Target: damage-inducible protein DinB from a Chloroflexota bacterium.

Target sequence: MDKAALQDLFAYTGWAWDQIRARIPDETTLRTAAPGSGWPALRNCLAHIVLAYDRWVPAIVDLKSRPMPGLAPDDFQTWLQVDAHRRRTRDPLQSHLEAWSDDELRKPHEVDVDGEQIQYSRGELVTHLLLHERGHHGDVTTLFWQLGFDPETVLEYRFHLGRQPRG

Starting nanobody, numbered sequentially along the chain: QVQLVESGGGLVQPGGRLRLSCAASGFTSPIALMQWYRQSPGTERELVAAILIRIDFTDYGDSVKGRFTISRDNAKTTVYLEMNSLKPEDTATYYCSANANSRIYWGRGTQVTVSS

Folding the sequences together gives this model.
């Protein structure tokens, strides 16, 4: 993907996150248990999305991944915690995406992934991370359905483009 | 108008039992989730029990597992909380909630007091 496409996909994932956030008015919902998605609750799915940035942003920027962080029992219990983690990991990536050229995004690098050197471009790793997030929207919609919230049809990319009314 | 009305609270001795009811009325969409929460003065609300209506999945707070049972009567849109082996620590206002229409609705609560 070129720089403009990556920046749009990054913006889409940010917009989709805001849609998920807006549909959950009560913080107790983050912790409500619901089967069927493979996650115990929304907290766990949202944490996995955010913590994947802790793993992959260092690979994108510094060419060395970090292990996926564990979810501490007291973490991701409130929207304040969730929002703070989201900003901490997304803002640096946004700044780098604004600064990198198409050539820098396409340039191959030897990237240390869990001790193995694997050839990736920065653009490929950004694509991986953003598609990983988008893939977990399916888990979020399963959880929403179980919890009595609107299904995720409003998370479609075309709604980010403003092509149909939301809701 | 949507209402959740709790009943069945009261004073009981330690080791006793109570049965709470939450009657839901005025809902125009199916209820997906009903829950019992409790709150003592100076504390945050804590989950007691939950039932996902569509699939009959139940879950309980750690402090009540094995002692409390949530159940439902779909014909009346009522959920129950059967409370056994009550302890002084179970003293609280018990609240019912329901998720429907992408909203969470709350009842006014019923008092449970466990004392000798």
């Amino acid at each position: 993907m070129d720089k403009a496409a990556l920046q749009d996909l990054f913006a889409y994932t940010g917009w989709a996150w805001d849609q998920i956030r807006a549909r959950i008015p009560d913080e107790t919902t983050l912790r409500t248990a619901a089967p069927g998605s493979g996650w115990p609750a929304l907290r766990n799915c949202l944490a996995h999305i955010v913590l994947a940035y802790d793993r992959w942003v260092p690979a994108i920027v510094d060419l060395k991944s970090r292990p996926m962080p564990g979810l501490a029992p007291d973490d991701f219990q409130t929207w304040l915690q969730v929002d703070a983690h989201r900003r901490r990991t997304r803002d640096p990536l946004q700044s780098h995406l604004e600064a990198w050229s198409d050539d820098e995004l396409r340039k191959p690098h030897e990237v240390d992934v869990d001790g193995e050197q694997i050839q990736y471009s920065r653009g490929e790793l950004v694509t991986h991370l953003l598609l990983h997030e988008r893939g977990h929207h399916g888990d979020v919609t399963t959880l929403f359905w179980q919890l009595g919230f609107d299904p995720e049809t409003v998370l479609e990319y075309r709604f980010h483009l403003g092509r149909q009314p939301r809701g | 108008q949507v209402q959740l009305v709790e009943s069945g609270g009261g004073l009981v001795q330690p080791g006793g039992r109570l049965r709470l009811s939450c009657a839901a009325s005025g809902f125009t969409s199916p209820i997906a989730l009903m829950q019992w929460y409790r709150q003592s003065p100076g504390t945050e609300r804590e989950l007691v029990a939950a039932i996902l209506i569509r699939i009959d999945f139940t879950d309980y707070g750690d402090s009540v597992k094995g002692r409390f049972t949530i159940s439902r009567d779909n014909a009346k849109t009522t959920v129950y909380l059967e409370m056994n082996s009550l302890k002084p620590e179970d003293t609280a206002t018990y609240y019912c909630s329901a998720n429907a229409n992408s909203r969470i609705y709350w009842g006014r609560g019923t008092q449970v007091t466990v004392s000798s």

All structures and binding effects described here come from computation, not from measurement.

## Design 1: P30S

The replacement P30S falls in the nanobody's CDR1, where Pro30 has no lasting contact with the target. Computed binding goes up, and this design becomes the incumbent.

Ser30 stays clear of the target too. Elsewhere, binder Ile55 gains a contact with target Trp145, while binder Tyr37 and Phe57 lose theirs with target Thr28 and Ala33, respectively. Removing the rigid proline may let the loops settle differently, though the contacts alone do not explain the gain.

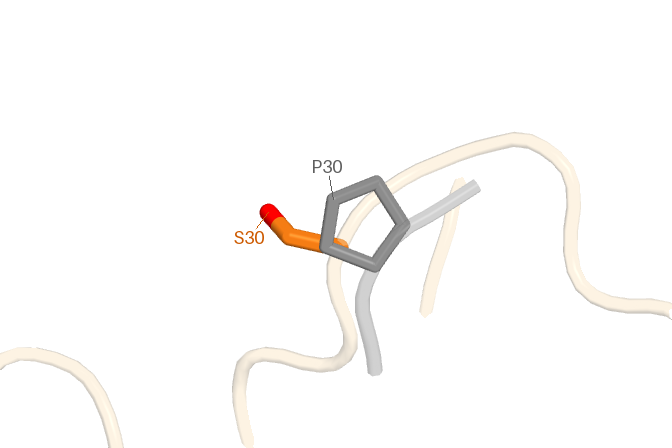
P30S, with no target residue near enough to draw; close-ups show the old side chain in gray, the new one in orange and target residues in blue. Only one of the repeated predictions is pictured each time, with dashes for its possible hydrogen bonds; some don't hold up in repeat predictions, and the text doesn't count them.

## Design 2: N101V

In CDR3, N101V replaces an asparagine that only grazes target Gly148. Computed binding drops sharply, so Asn101 stays.

The variant cannot be placed on the target with confidence. Such a light contact hardly accounts for the loss. Asparagine tolerates turn geometries that the branched valine resists, so the shape of CDR3 may be what suffers.

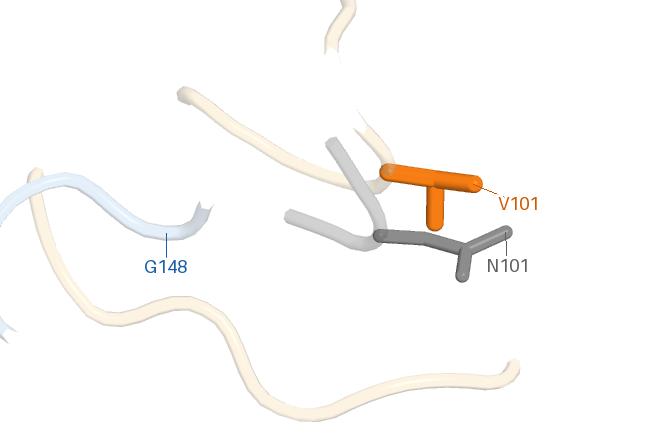
N101V laid onto the incumbent's pose, beside target Gly148.

## Design 3: F57L

Phe57 in CDR2 rests against target Pro35, and F57L exchanges its ring for an aliphatic side chain. The result is a steep fall in computed binding, and the incumbent stands.

No reliable binding pose emerges. Aromatic rings stack well on proline, and leucine, although hydrophobic, probably cannot supply the same flat surface.

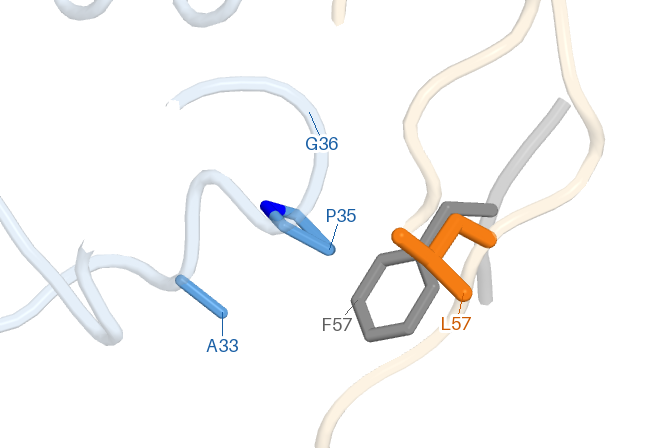
F57L with target Ala33, Pro35 and Gly36.

## Design 4: L33I

L33I swaps a CDR1 leucine for its isomer. Leu33 lies at the edge of contact with target Thr32, Gln146 and Leu147. Computed binding goes far down, and the leucine is kept.

The model loses any dependable placement of the nanobody. Isoleucine branches closer to the backbone, which could disturb the packing beneath the binding loops, but the faint original contacts do not settle the cause.

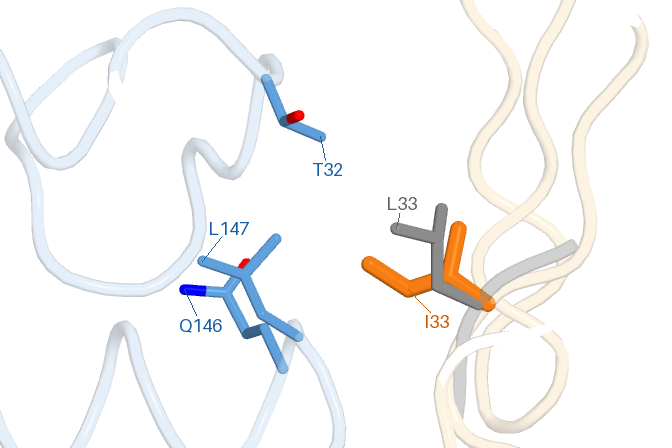
L33I overlaid on the incumbent's pose, with target Thr32, Gln146 and Leu147.

## Design 5: I104M

Ile104 in CDR3 sits against target Pro25 and Phe149. With I104M, computed binding falls a long way, and the replacement is dropped.

How the variant would dock is uncertain. Methionine is also nonpolar, but it is longer and more flexible, so the compact, branched shape of isoleucine may be what suits this patch.

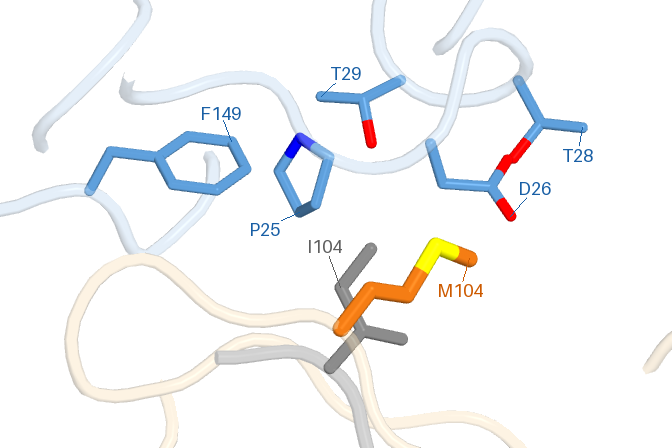
I104M among target Pro25, Asp26, Thr28, Thr29 and Phe149.

## Design 6: N99Y

Asn99, also in CDR3, touches target Leu147 and forms a hydrogen bond with its backbone. N99Y puts a large aromatic residue in its place. Computed binding goes down heavily, leaving the incumbent unchanged.

The prediction offers no trustworthy complex. Tyrosine's hydroxyl lies much farther out than asparagine's amide, so it probably cannot reproduce the hydrogen bond, and the ring may crowd the site.

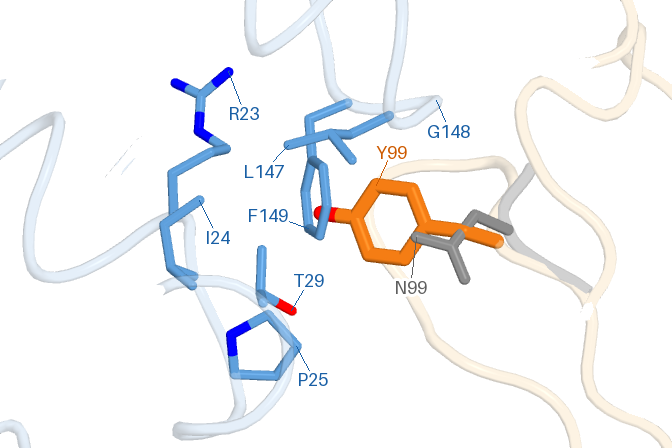
N99Y placed on the incumbent's pose, with target Arg23, Ile24, Pro25, Thr29, Leu147, Gly148 and Phe149.

## Design 7: D56P

D56P alters a CDR2 aspartate that makes no consistent contact with the target. Computed binding rises, and the new incumbent carries P30S+D56P.

Pro56 makes no steady contact either, but its neighbor Phe57 regains its contact with target Ala33. Proline restricts the backbone and may hold CDR2 in a shape that presents Phe57 well. The removal of a negative charge could also contribute.

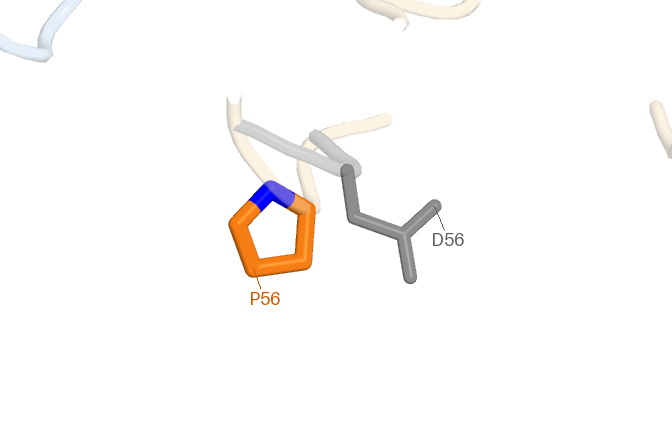
D56P, with no target residue close enough to appear.

## Design 8: F57Y

F57Y adds a hydroxyl to the CDR2 ring, which now lies against both Ala33 and Pro35 of the target. Computed binding goes down, and Phe57 is retained.

Tyr57 keeps both contacts, and binder Asn99 picks up packing against target Leu147. The ring seems to preserve the pose, but the contacts do not explain the decline. One possibility is that the hydroxyl gives up water without finding a partner on this nonpolar patch.

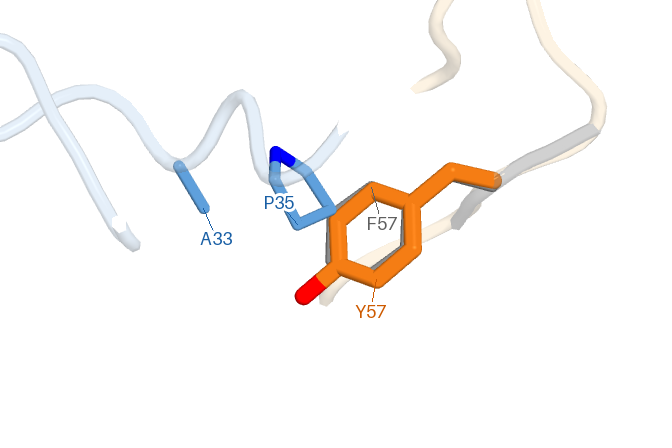
F57Y next to target Ala33 and Pro35.

## Design 9: N99S

N99S shortens the CDR3 side chain that hydrogen-bonds to the backbone of target Leu147. A large drop in computed binding follows, so the incumbent keeps Asn99.

The variant has no convincing docked arrangement. Serine can form hydrogen bonds but is probably too short to make this one. Together with the tyrosine result, this suggests that the position needs a polar group at just the distance asparagine provides.

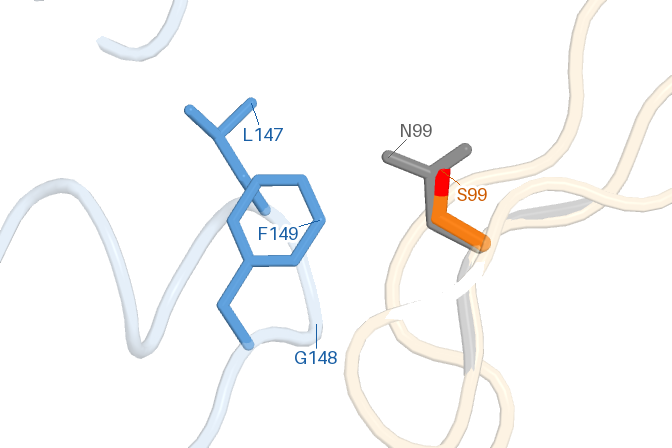
N99S superimposed on the incumbent's pose, near target Leu147, Gly148 and Phe149.

## Design 10: F57V

With F57V, a small branched side chain replaces the CDR2 ring that covers target Ala33 and Pro35. Computed binding declines steeply, and the replacement is not carried forward.

The nanobody's position on the target becomes uncertain. Valine has less reach than leucine and likewise lacks a flat face, which again suggests that hydrophobicity alone is not enough.

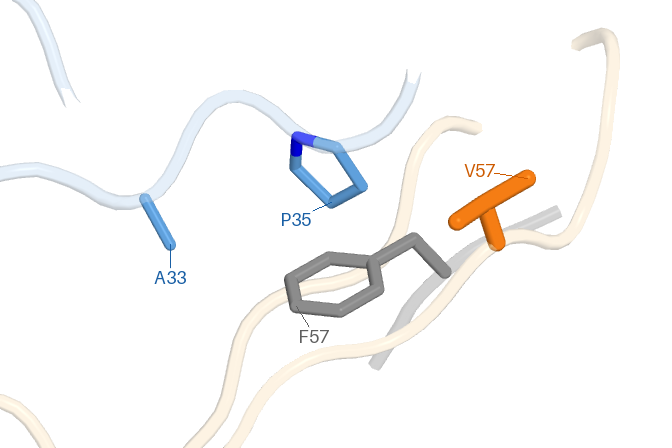
F57V alongside target Ala33 and Pro35.

## Design 11: R54E

Arg54 in CDR2 lies against target Trp145 and hydrogen-bonds to its backbone. R54E reverses the charge. Computed binding ends up far below the incumbent's, and the arginine remains.

No pose is predicted with confidence. Trp145 sits near the end of a helix, where backbone carbonyls tend to welcome a positively charged hydrogen-bond donor. Glutamate is shorter, negative and normally unable to donate, so it probably cannot take over that role.

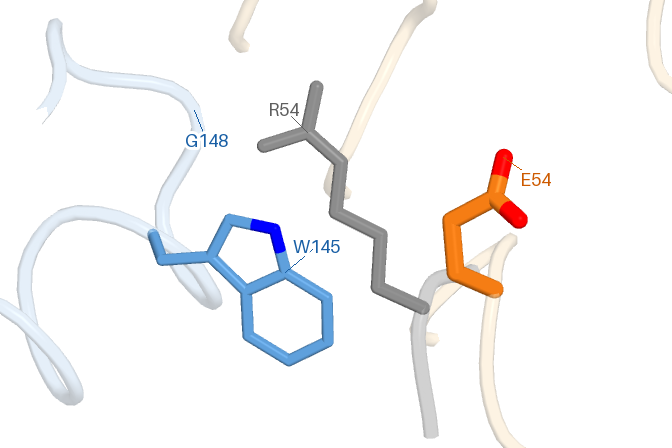
R54E set on the incumbent's pose, with target Trp145 and Gly148.

## Design 12: I104Q

In the incumbent, Ile104 of CDR3 contacts target Pro25, and I104Q makes this position polar. Computed binding goes down, so the isoleucine stays.

Gln104 leaves Pro25 and only brushes target Asp26, Thr28 and Thr29. Like methionine, it is long and flexible and may fit the proline less snugly. Since glutamine costs less than methionine did on the previous incumbent, shape looks like a better explanation than polarity alone.

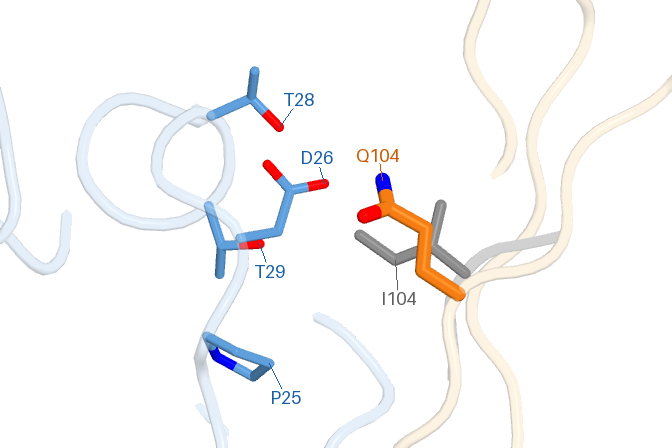
I104Q with target Pro25, Asp26, Thr28 and Thr29.

## Design 13: F57S

F57S puts a small polar residue where the CDR2 phenylalanine meets target Ala33 and Pro35. The loss in computed binding is large, and the incumbent holds.

The model finds no clear way to seat this variant. Serine likely leaves the two nonpolar target residues uncovered, and their side chains offer its hydroxyl no partner.

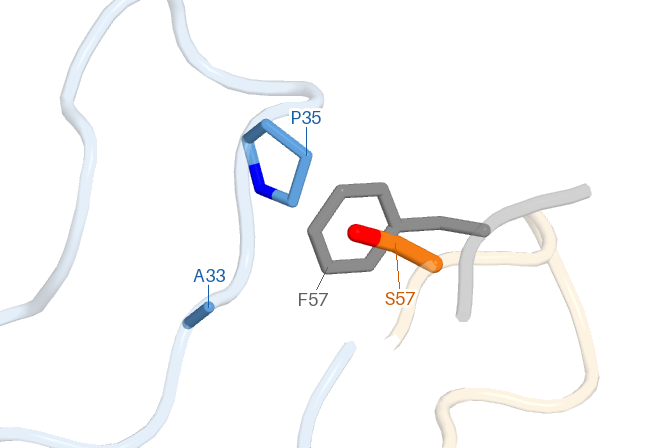
F57S shown with target Ala33 and Pro35.

## Design 14: F57N

The replacement F57N trades the same ring, and its contacts with target Ala33 and Pro35, for an amide. Computed binding goes down by a wide margin, and Phe57 is kept.

The docking is again unreliable. An amide is planar, but it is probably too small and too polar to stand in for an aromatic ring against proline.

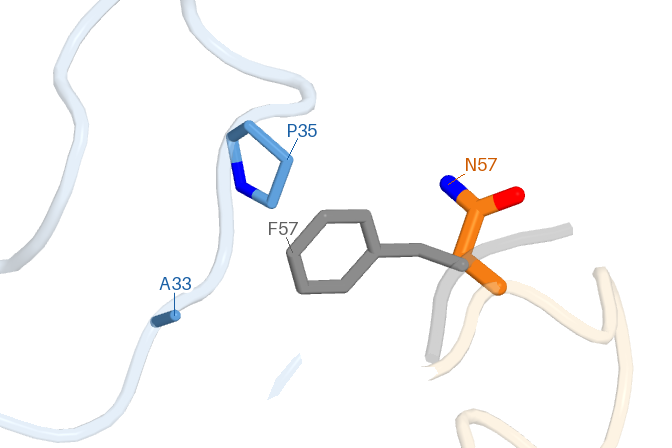
F57N mapped onto the incumbent's pose, by target Ala33 and Pro35.

## Design 15: R54V

R54V places a short hydrophobic residue in CDR2, where Arg54 both touches target Trp145 and bonds to its backbone. Computed binding falls sharply, and the incumbent is unchanged.

Val54 still rests against Trp145, but the hydrogen bond is gone. Contact with the tryptophan therefore appears insufficient. Valine and glutamate both lack arginine's reach, positive charge and donor groups, and the two results cannot separate these features.

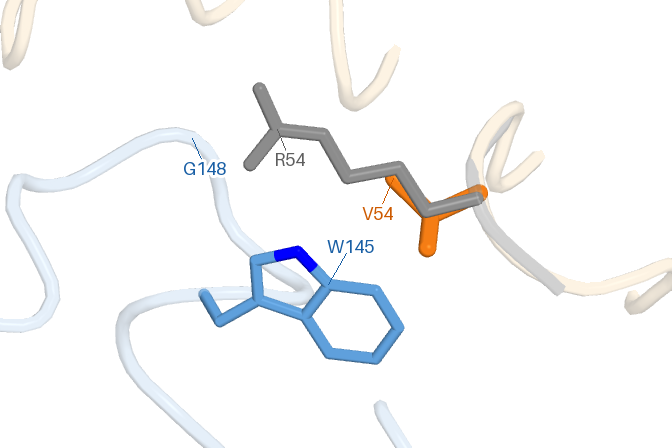
R54V near target Trp145 and Gly148.

## Design 16: R103Q

Arg103 in CDR3 has only a glancing contact with target Phe149, and R103Q removes its charge. Computed binding stays about level, so the incumbent keeps its place.

Gln103 skims target Gly148 and Phe149. Neither side chain engages the target firmly, which probably explains why this arginine can be exchanged at little cost.

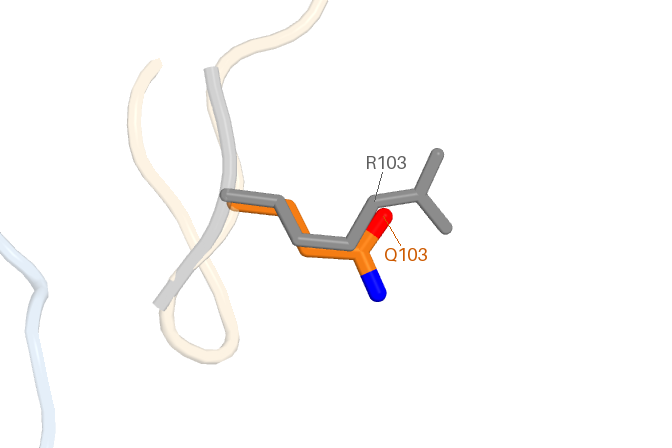
R103Q, with no target residue within drawing range.

## Design 17: F57G

F57G removes the CDR2 side chain that lies over target Ala33 and Pro35. Computed binding drops far below that of the incumbent, which retains Phe57.

No credible pose remains. Glycine offers no side chain for packing and may also loosen the loop. Of the replacements tried here, only tyrosine preserves a pose, pointing to the aromatic ring as the feature that matters.

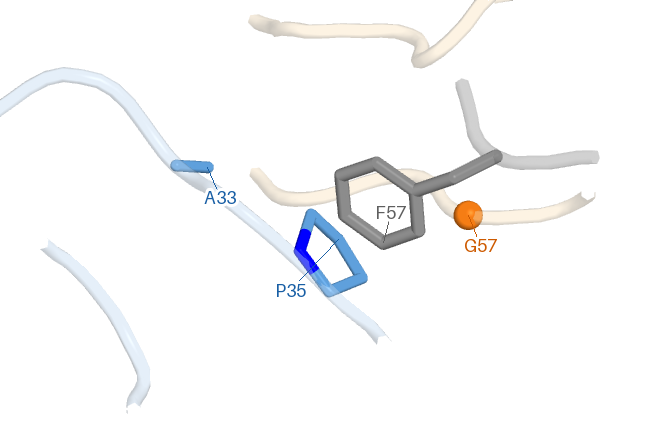
F57G with target Ala33 and Pro35.

## What the target favors

The best design overall is Design 7, carrying P30S+D56P. Its computed binding is far above that of the starting nanobody, and its interface is predicted with moderate confidence.

Final sequence: QVQLVESGGGLVQPGGRLRLSCAASGFTSSIALMQWYRQSPGTERELVAAILIRIPFTDYGDSVKGRFTISRDNAKTTVYLEMNSLKPEDTATYYCSANANSRIYWGRGTQVTVSS

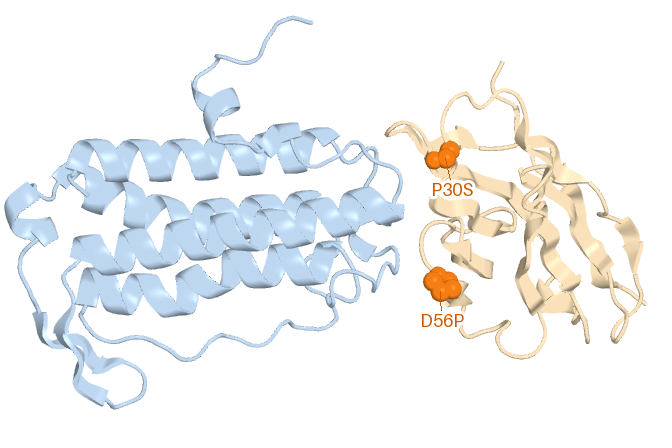
The whole final complex, with the target in pale blue, the binder in pale orange and the side chains that differ from the start as orange spheres.

The predictions favor a binder that combines close nonpolar packing with hydrogen bonds to the target's backbone. On the target loop from Ala33 to Pro35, they favor an aromatic ring at binder position 57, with phenylalanine ahead of tyrosine. Binder Leu52 adds contacts with target Ala34 and Gln146, and binder Ile55 with target Pro35 and Trp145, although neither position is varied. Against target Pro25, the compact, branched Ile104 of the binder does better than longer, flexible side chains.

The target stretch from Trp145 to Phe149 supplies the hydrogen bonds. Here the predictions favor the long, positive Arg54 of the binder at the backbone of Trp145, and its amide-bearing Asn99 at the backbone of Leu147. Binder Ser102, also untested, pairs backbone to backbone with target Gly148 and rests against Phe149.

The replacements to avoid, by these predictions, are those that remove the ring at binder position 57 or the hydrogen-bonding groups at 54 and 99. Light contact is no guarantee of freedom: Arg103 tolerates glutamine, but L33I and N101V are both costly. The predicted gains come from Ser30 and Pro56, binder loop residues that make no steady contact with the target and may help by positioning those that do.